The surface covered by the antibody Fv was a mostly helical face of the arabinose operon regulatory protein from Mycoplasmatota, where tyrosines and a histidine lay among charged side chains. All structures and effects on binding described here were computed, not measured, and may be mistaken.

Target: MNIKSHTNKTEQIIQNAVKYINSNYSDLNVSLESVSDYLNISVSYLSMLFSKNQKISFNKYLVKVRMEKAKELLKFTKDKVINISRLVGYNEVYYFSHSFKKYTGVSPKEFRANV

Starting design: VH: QVQLVQSGAEVKKPGSSVKVSCKASGGTFSRYGIGWVRQAPGQGLEWVGSVVPTYGITNYARKFQGRVTITADKSSNIAYMELTSLRFEDTAVYYCARVHVWYDPGTGRVTFLGIDVWGQGTTVTVSS VL: QSALTQPPSASGSPGQSVTISCTGTYNDVGKLEYLSWYQQHAGKVPKLMIFEGEPFDSGVPDRFSGSKSGNTASLTVSGLQAEDEADYYCSSDDKSLNTIVFGGGTKLTVL

A model of the two together, with the target as the first chain:
Amino acid sequence: MNIKSHTNKTEQIIQNAVKYINSNYSDLNVSLESVSDYLNISVSYLSMLFSKNQKISFNKYLVKVRMEKAKELLKFTKDKVINISRLVGYNEVYYFSHSFKKYTGVSPKEFRANV
Amino acid sequence: QVQLVQSGAEVKKPGSSVKVSCKASGGTFSRYGIGWVRQAPGQGLEWVGSVVPTYGITNYARKFQGRVTITADKSSNIAYMELTSLRFEDTAVYYCARVHVWYDPGTGRVTFLGIDVWGQGTTVTVSS
Amino acid sequence: QSALTQPPSASGSPGQSVTISCTGTYNDVGKLEYLSWYQQHAGKVPKLMIFEGEPFDSGVPDRFSGSKSGNTASLTVSGLQAEDEADYYCSSDDKSLNTIVFGGGTKLTVL
């Protein structure tokens, strides 16, 4: 294989992974495993490649996508926090609220009160 | 849905020990803690301690350190609380509870997020 | 004493609003992390009502709400009904003790 072919394939893999995450973040089953299966590559290869190219881990990127969408839903809808947690891919409101507070510094309710 | 079923009422003498069981059905202990909360007659809720079976982590309120042992058997989904050297003031209803926790592998610490499921309670009476 | 302070009692007439306070008494618990409210009717097990200021699930009437300012959290029950007569407990994560802390409880009487 030539250098251009490897570089182009590597860039395409990461672009496809990012696209998959951005389109499917609401599915609680999105993971290194599910995305690696979708891309037909190993989990360890995806994990290494993602961290190298995106400069953050797969899981940290997934949390970022989910939390930014949660901020939008809190700002522009009246949905209950438990419903928003499910809409952004969390089974349990406790873990959603913990992740949101770590990400923004405030609870979902406090965030909504300030918008 | 998850239910927590506790062992039956106990009458004990001062200085003895009690061991209360709590069986989870409809789910596992995975990613949860099993906590113990007591309530003396006419009194409020008081945290006793917890176990997080997945990580083998226990936590005991300072008041109970040295007298309480909290364990879990993941294969049977049963948790236990044993309280020794019983006193009259240990007379209470003892609840087991499913506790949502977050484990930080970097520090080894557990954050307690809250309780969503309570057992029916086990009355322990300490009398002579 | 409890690191979370609640008034021992509160009362209101049907249809009115009642607010129950929960105050952290030490700097370590003054942030009221993961603040929850539990309702306990006489002889019954506690029930989670409010988590982080919001009703926990769809079984909790919307007339129950929570708020927090500084080191004080508040449970507000609007449109007070007879079945709201119960004991109410706040709880928080206490990082310094690495434990859950409960408030002393508030007995709500509906007049």
């Amino acid at each position: 294989m030539n250098i251009k072919s490897h570089t182009n394939k590597t860039e395409q893999i990461i672009q496809n992974a990012v696209k998959y995450i951005n389109s499917n973040y609401s599915d609680l089953n999105v993971s290194l495993e599910s995305v690696s299966d979708y891309l037909n590559i190993s989990v360890s290869y995806l994990s290494m490649l993602f961290s190298k190219n995106q400069k953050i881990s797969f899981n940290k990127y997934l949390v970022k996508v989910r939390m930014e969408k949660a901020k939008e839903l809190l700002k522009f809808t009246k949905d209950k926090v438990i419903n928003i947690s499910r809409l952004v891919g969390y089974n349990e409101v406790y873990y959603f609220s913990h992740s949101f507070k770590k990400y923004t510094g405030v609870s979902p309710k406090e965030f909504r009160a300030n918008v | 849905q998850v239910q927590l079923v506790q062992s039956g009422a106990e009458v004990k003498k001062p200085g003895s020990s009690v061991k209360v069981s709590c069986k989870a059905s409809g789910g596992t202990f995975s990613r949860y803690g099993i906590g113990w909360v007591r309530q003396a007659p006419g009194q409020g809720l008081e945290w006793v301690g917890s176990v997080v079976p997945t990580y083998g982590i226990t936590n005991y309120a300072r008041k109970f350190q040295g007298r309480v042992t909290i364990t879990a058997d993941k294969s049977s989904n049963i948790a236990y609380m044993e309280l020794t050297s019983l006193r009259f003031e240990d007379t209470a209803v003892y609840y087991c509870a499913r506790v949502h926790v977050w484990y930080d592998p970097g520090t080894g610490r557990v954050t307690f997020l809250g309780i969503d499921v309570w057992g029916q309670g086990t009355t322990v009476t300490v009398s002579s | 004493q409890s690191a979370l302070t609640q008034p021992p009692s509160a009362s209101g007439s049907p249809g009115q609003s009642v607010t129950i306070s929960c105050t952290g008494t030490y700097n370590d618990v003054g942030k009221l992390e993961y603040l929850s409210w539990y309702q306990q009717h006489a002889g019954k097990v506690p029930k989670l009502m409010i988590f982080e200021g919001e009703p926990f699930d769809s079984g909790v009437p919307d007339r129950f709400s929570g708020s927090k300012s500084g080191n004080t959290a508040s449970l507000t029950v609007s449109g007070l009904q007879a079945e709201d007569e119960a004991d109410y407990y706040c709880s928080s994560d206490d990082k310094s003790l690495n434990t859950i802390v409960f408030g002393g409880g508030t007995k709500l009487t509906v007049l």

H: and L: mark the antibody's heavy and light chains, each numbered sequentially, and residues without a prefix belong to the target. Every round began from the best design so far and was compared with it.

The first round, H:Tyr32→Leu/H:Gly114→Asp, was predicted to weaken binding. H:Tyr32 in CDR-H1 had hydrogen-bonded to Glu92, which leucine's side chain cannot do, while H:Gly114 in CDR-H3 had only brushed Tyr94. The variant could not be placed reliably on the target, leaving its contacts unknown.

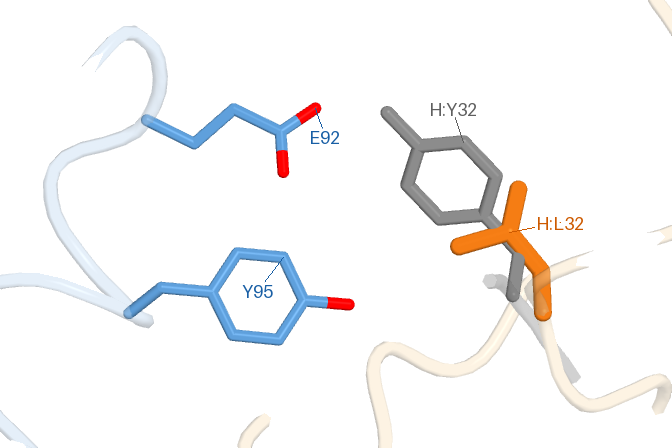
H:Tyr32→Leu is shown with the old side chain in gray, the new in orange, and the target's Glu92 and Tyr95 in blue. Here and below, any dashes link polar atoms that lie close in one sampled model; only those that persist from model to model count as bonds in the text.

The calculation disfavored round two, L:Glu52→Tyr/L:Ser58→Met, both in CDR-L2. L:Glu52 had formed a salt bridge with Lys101, and L:Ser58 had grazed Lys80. No dependable pose emerged, but losing the charge that paired with Lys101 was a plausible cost.

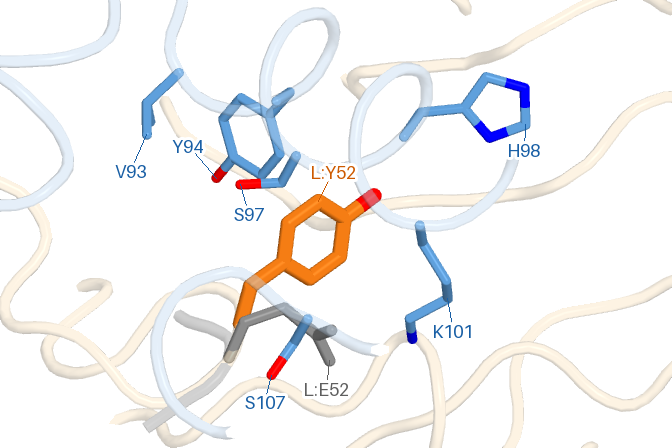
L:Glu52→Tyr is overlaid on the earlier pose, near Ser97, His98 and Lys101.

In round three, H:Gly114→Glu/L:Glu33→Lys was also disfavored by the calculation, with no clear pose. L:Glu33 in CDR-L1 had been another salt-bridge partner of Lys101, so lysine might have turned attraction into repulsion. Glutamate also added bulk and charge beside Tyr94.

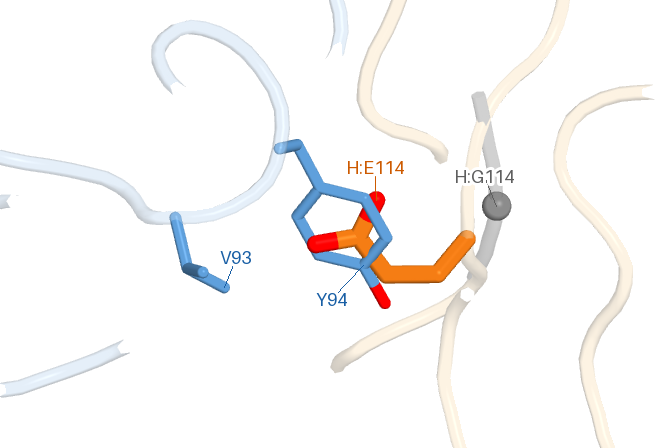
H:Gly114→Glu is overlaid on the earlier pose, beside Val93 and Tyr94.

Round four, H:Tyr32→Ile/H:His100→Tyr, was predicted to strengthen binding. Both old residues had hydrogen-bonded to Glu92, and these bonds disappeared, with H:Ile32 just reaching Tyr95. In CDR-H3, however, H:Tyr100 kept the histidine's packing against Glu92 and Tyr94 and extended it to Tyr95. Broader aromatic contact may have outweighed the lost bonds. Both changes were carried forward.

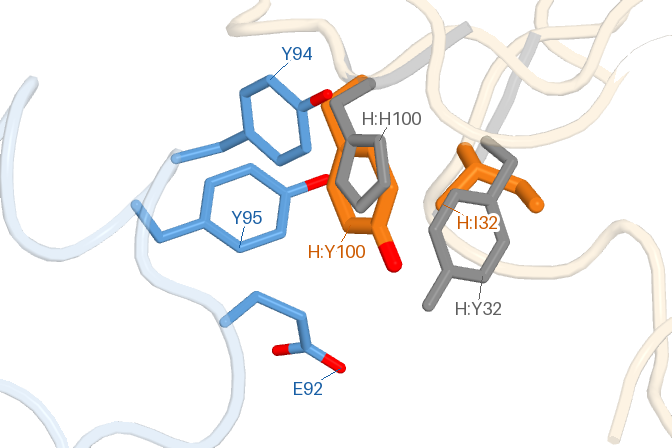
H:His100→Tyr and H:Tyr32→Ile are shown with Glu92, Tyr94 and Tyr95.

Weaker binding was predicted for round five, H:Tyr100→Ile/H:Trp102→His/L:Phe56→Leu. H:Tyr100 had lain against Glu92, Tyr94 and Tyr95, H:Trp102 against Tyr95 and His98, and L:Phe56 against Val93 and Tyr94. Shrinking them together probably removed too much packing surface, though the pose was too uncertain to show this.

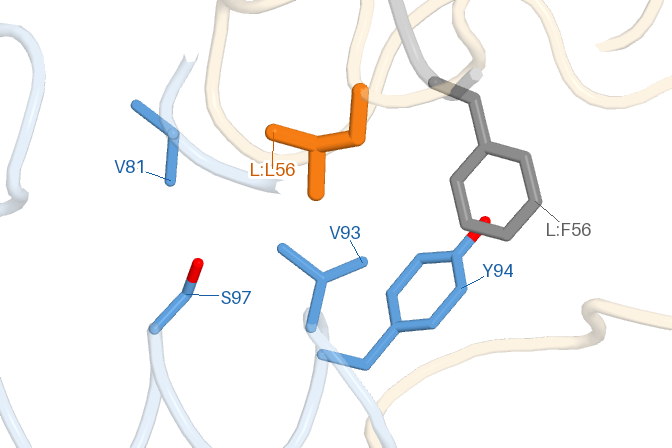
L:Phe56→Leu is shown with Val93, Tyr94 and Ser97.

Round six, H:Ile115→Tyr/L:Glu54→Gln/L:Asp57→Val, was strongly disfavored by the calculation and gave no trustworthy pose. L:Glu54 in CDR-L2 had rested against Val81 and Lys109, forming a salt bridge with the lysine that neutral glutamine could not retain. H:Ile115 and L:Asp57 had only skimmed Tyr94 and Ile82, respectively.

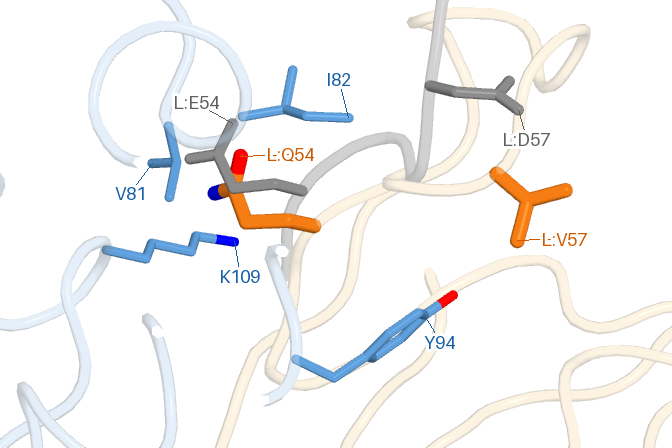
L:Glu54→Gln and L:Asp57→Val are shown with Val81, Ile82 and Lys109.

The calculation weighed heavily against round seven, H:Ile32→Phe/H:Gly114→Pro, and found no reliable pose. The old residues had made only glancing contact with Tyr95 and Tyr94, so lost contacts explained little. Proline restricts the backbone far more than glycine and may have distorted CDR-H3.

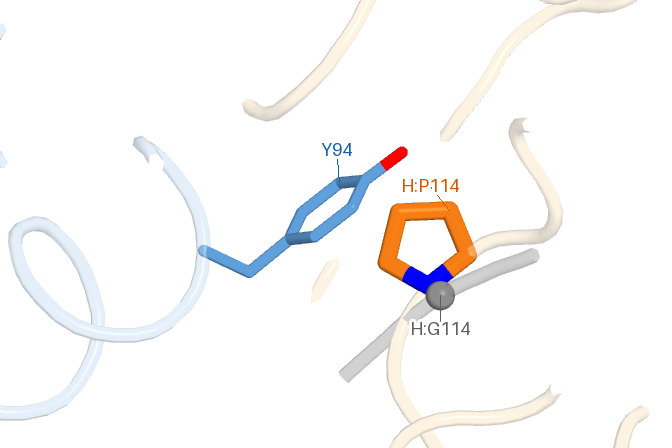
H:Gly114→Pro is shown beside Tyr94.

In round eight, H:Tyr100→Lys/H:Gly114→Trp/L:Gly53→Gln was predicted to weaken binding greatly. Lysine removed the ring that had covered Glu92, Tyr94 and Tyr95, and large side chains replaced glycines at the edges of Tyr94 and Lys109. Lost packing or crowding could have been responsible, but the pose remained unresolved.

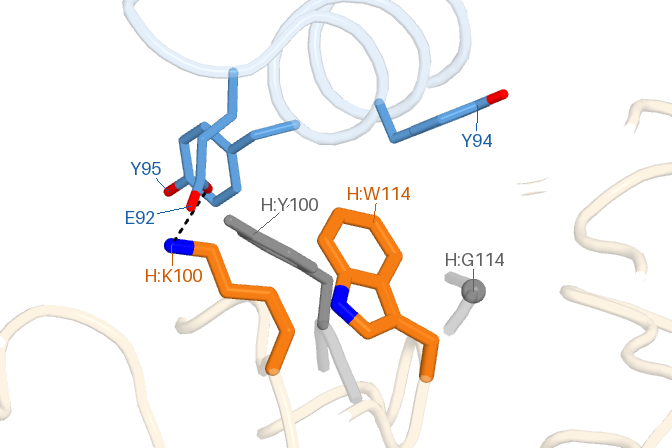
H:Tyr100→Lys and H:Gly114→Trp are shown with Glu92, Tyr94 and Tyr95.

Round nine, H:Val52→Thr/L:Glu33→Asp/L:Leu35→Val, was predicted to strengthen binding greatly. L:Asp33 kept the salt bridge to Lys101 with a shorter side chain. Neither H:52 in CDR-H2 nor L:35 in CDR-L1 touched the target consistently, before or after. The contacts did not explain the gain, although a less flexible acid or better-seated loops might have contributed. All three changes were kept.

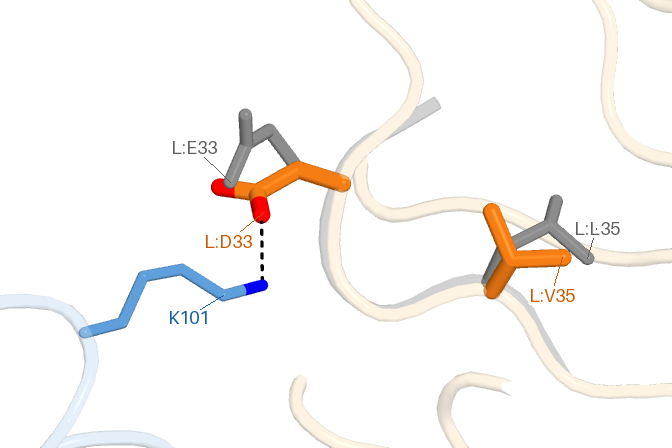
L:Glu33→Asp and L:Leu35→Val are shown with Lys101.

The calculation favored round ten, H:Phe29→Ser/H:Tyr103→Pro/L:Phe56→Leu. L:Leu56 packed against Val93 and Tyr94 as phenylalanine had, H:Ser29 came into light contact with Tyr95, and H:103 still made no lasting contact. Elsewhere, L:Glu54 gained a hydrogen bond to the Val81 backbone and stopped packing against Lys109, while H:Val101 lost its backbone hydrogen bond to Tyr95. No single change could be credited, and all three were carried forward. Leucine at L:56, also present in round five, thus seemed acceptable in this setting.

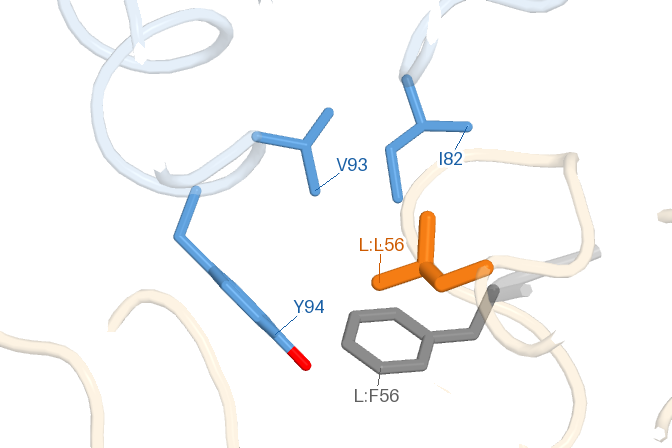
L:Phe56→Leu is shown with Ile82, Val93 and Tyr94.

Much weaker binding was predicted for round eleven, L:Asp33→Asn/L:Tyr34→Lys, which had no settled pose. L:Asp33 had paired with Lys101, and L:Tyr34 had packed against His98 and Lys101. Removing the acid and replacing the ring with a positive charge probably made CDR-L1 a poor match for that lysine.

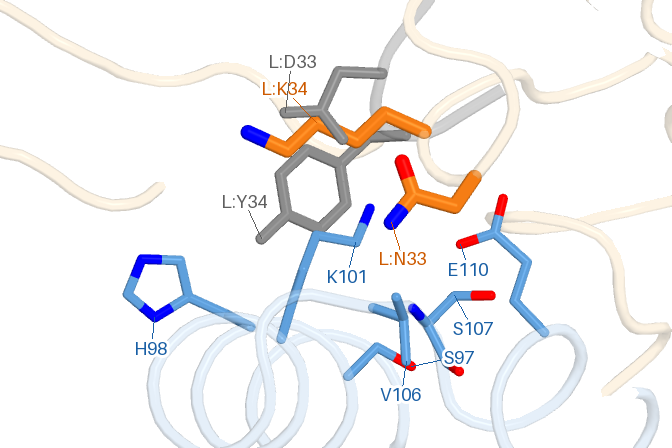
L:Tyr34→Lys and L:Asp33→Asn are overlaid on the earlier pose, near His98 and Lys101.

Round twelve, H:Tyr100→Ile/H:Trp102→His/H:Gly114→Lys, was sharply disfavored by the calculation, again without a clear pose. By now H:Tyr100 also hydrogen-bonded to Glu92, and isoleucine offered neither hydroxyl nor ring. Histidine had less surface than tryptophan for Tyr95 and His98, and lysine added bulk near Tyr94. The overlap with round five suggested that the large CDR-H3 rings mattered.

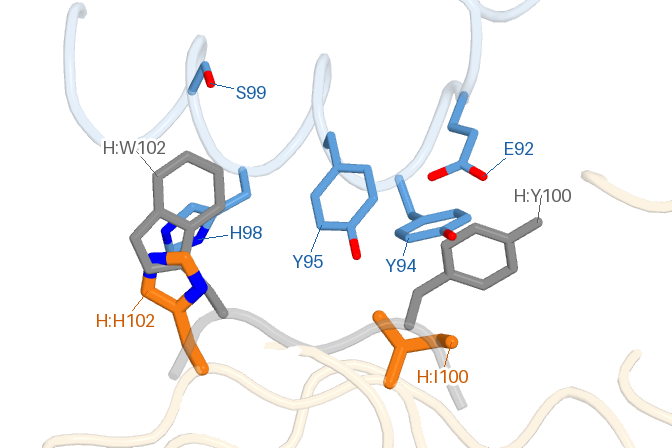
H:Trp102→His and H:Tyr100→Ile are shown with Glu92, Tyr94, Tyr95 and His98.

For round thirteen, H:Ile32→Lys/H:Leu113→Val/L:Glu52→Tyr, the prediction was a large loss of binding. H:Leu113 in CDR-H3 had nestled against Tyr94, Tyr95 and His98, a reach that valine may have lacked. L:Glu52's charge beside Lys101 was again removed, whereas H:Ile32 had merely brushed Tyr95. The new contacts could not be established.

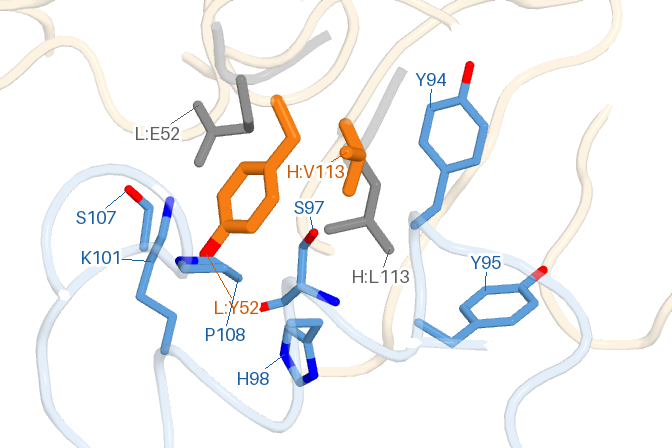
L:Glu52→Tyr and H:Leu113→Val are overlaid on the earlier pose, with Tyr94, Tyr95, His98 and Lys101.

Round fourteen, H:Trp102→Gln/H:Ile115→Leu, was predicted to weaken binding substantially. Glutamine still packed against His98 but no longer against Tyr95, and H:Leu115 lost the faint contact with Tyr94. The light chain gained contacts with Tyr94, His98 and Lys109, but lost L:Glu54's hydrogen bond to Val81 and L:Lys68's salt bridge with Glu110. Tryptophan's ability to span Tyr95 and His98 was probably part of the difference.

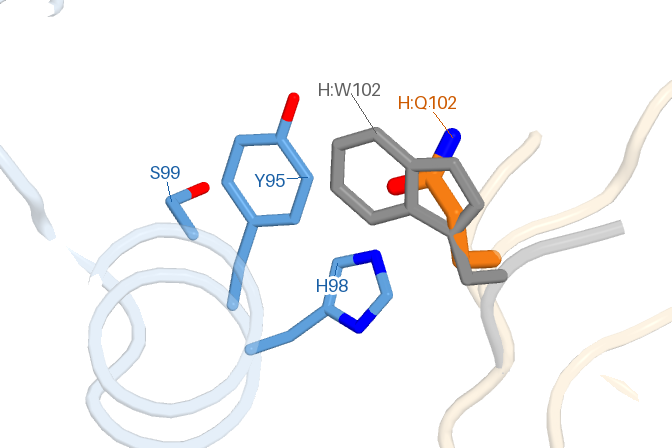
H:Trp102→Gln is shown with Tyr95, His98 and Ser99.

Round fifteen, H:Tyr100→His/L:Asp33→Glu/L:Leu56→Phe, restored three starting residues and was strongly disfavored by the calculation. Both light-chain positions kept their contacts, but H:His100 lacked tyrosine's hydrogen bond to Glu92 and its packing against Tyr95. A new salt bridge from H:Arg98 to Glu92 and a hydrogen bond from L:Tyr34 to His98 apparently did not compensate. As in round four, covering Tyr95 seemed valuable, though this effect was not isolated.

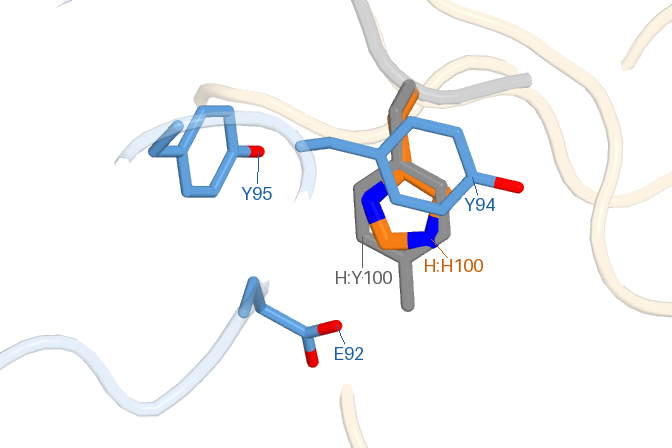
H:Tyr100→His is shown with Glu92, Tyr94 and Tyr95.

In round sixteen, H:Arg31→Gln/H:Tyr100→Leu/H:Gly114→Leu was predicted to weaken binding markedly, and its pose was uncertain. H:Arg31 in CDR-H1 had packed against Tyr95 and hydrogen-bonded to it through the backbone. Shortening this residue and removing the H:Tyr100 ring may have uncovered Tyr95, while H:Leu114 may have crowded Tyr94.

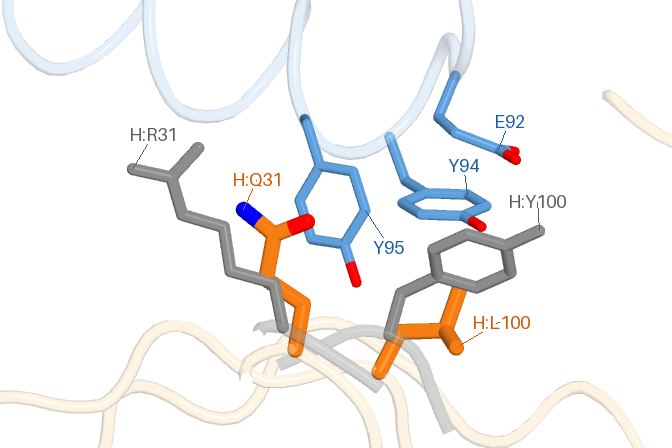
H:Tyr100→Leu and H:Arg31→Gln are shown with Glu92, Tyr94 and Tyr95.

The best design overall came from round ten and included the changes of rounds four and nine. It had a confidently modelled interface and was predicted to bind far more strongly than the start.

Final design: VH: QVQLVQSGAEVKKPGSSVKVSCKASGGTSSRIGIGWVRQAPGQGLEWVGSVTPTYGITNYARKFQGRVTITADKSSNIAYMELTSLRFEDTAVYYCARVYVWPDPGTGRVTFLGIDVWGQGTTVTVSS VL: QSALTQPPSASGSPGQSVTISCTGTYNDVGKLDYVSWYQQHAGKVPKLMIFEGEPLDSGVPDRFSGSKSGNTASLTVSGLQAEDEADYYCSSDDKSLNTIVFGGGTKLTVL

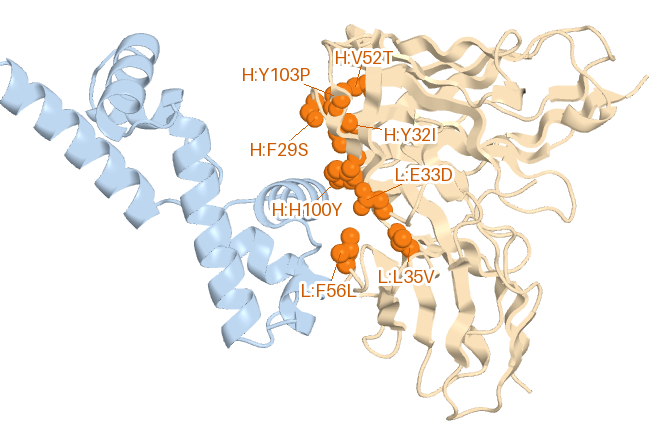
The final complex is shown with the target in pale blue, the binder in pale orange, and side chains that differ from the start as orange spheres.

The predictions favored a binder that covered Tyr94, Tyr95 and His98 with large, close-packing side chains: tyrosine at H:100, whose hydroxyl could also reach Glu92, tryptophan at H:102, leucine at H:113 and tyrosine at L:34. H:Arg31 added cover for Tyr95, and leucine at L:56 sufficed against Val93 and Tyr94. Around this core they favored complementary charge, especially L:Asp33 and L:Glu52 facing Lys101. L:Glu54 lay against Val81, while framework residues L:Asp62 and L:Lys68 paired with Lys80 and Glu110.

The calculation disfavored designs that shrank the CDR-H3 packing residues, removed the acids facing Lys101, or replaced H:Gly114 beside Tyr94 with anything tried. Because every round combined changes, these preferences remained inferences from recurring patterns.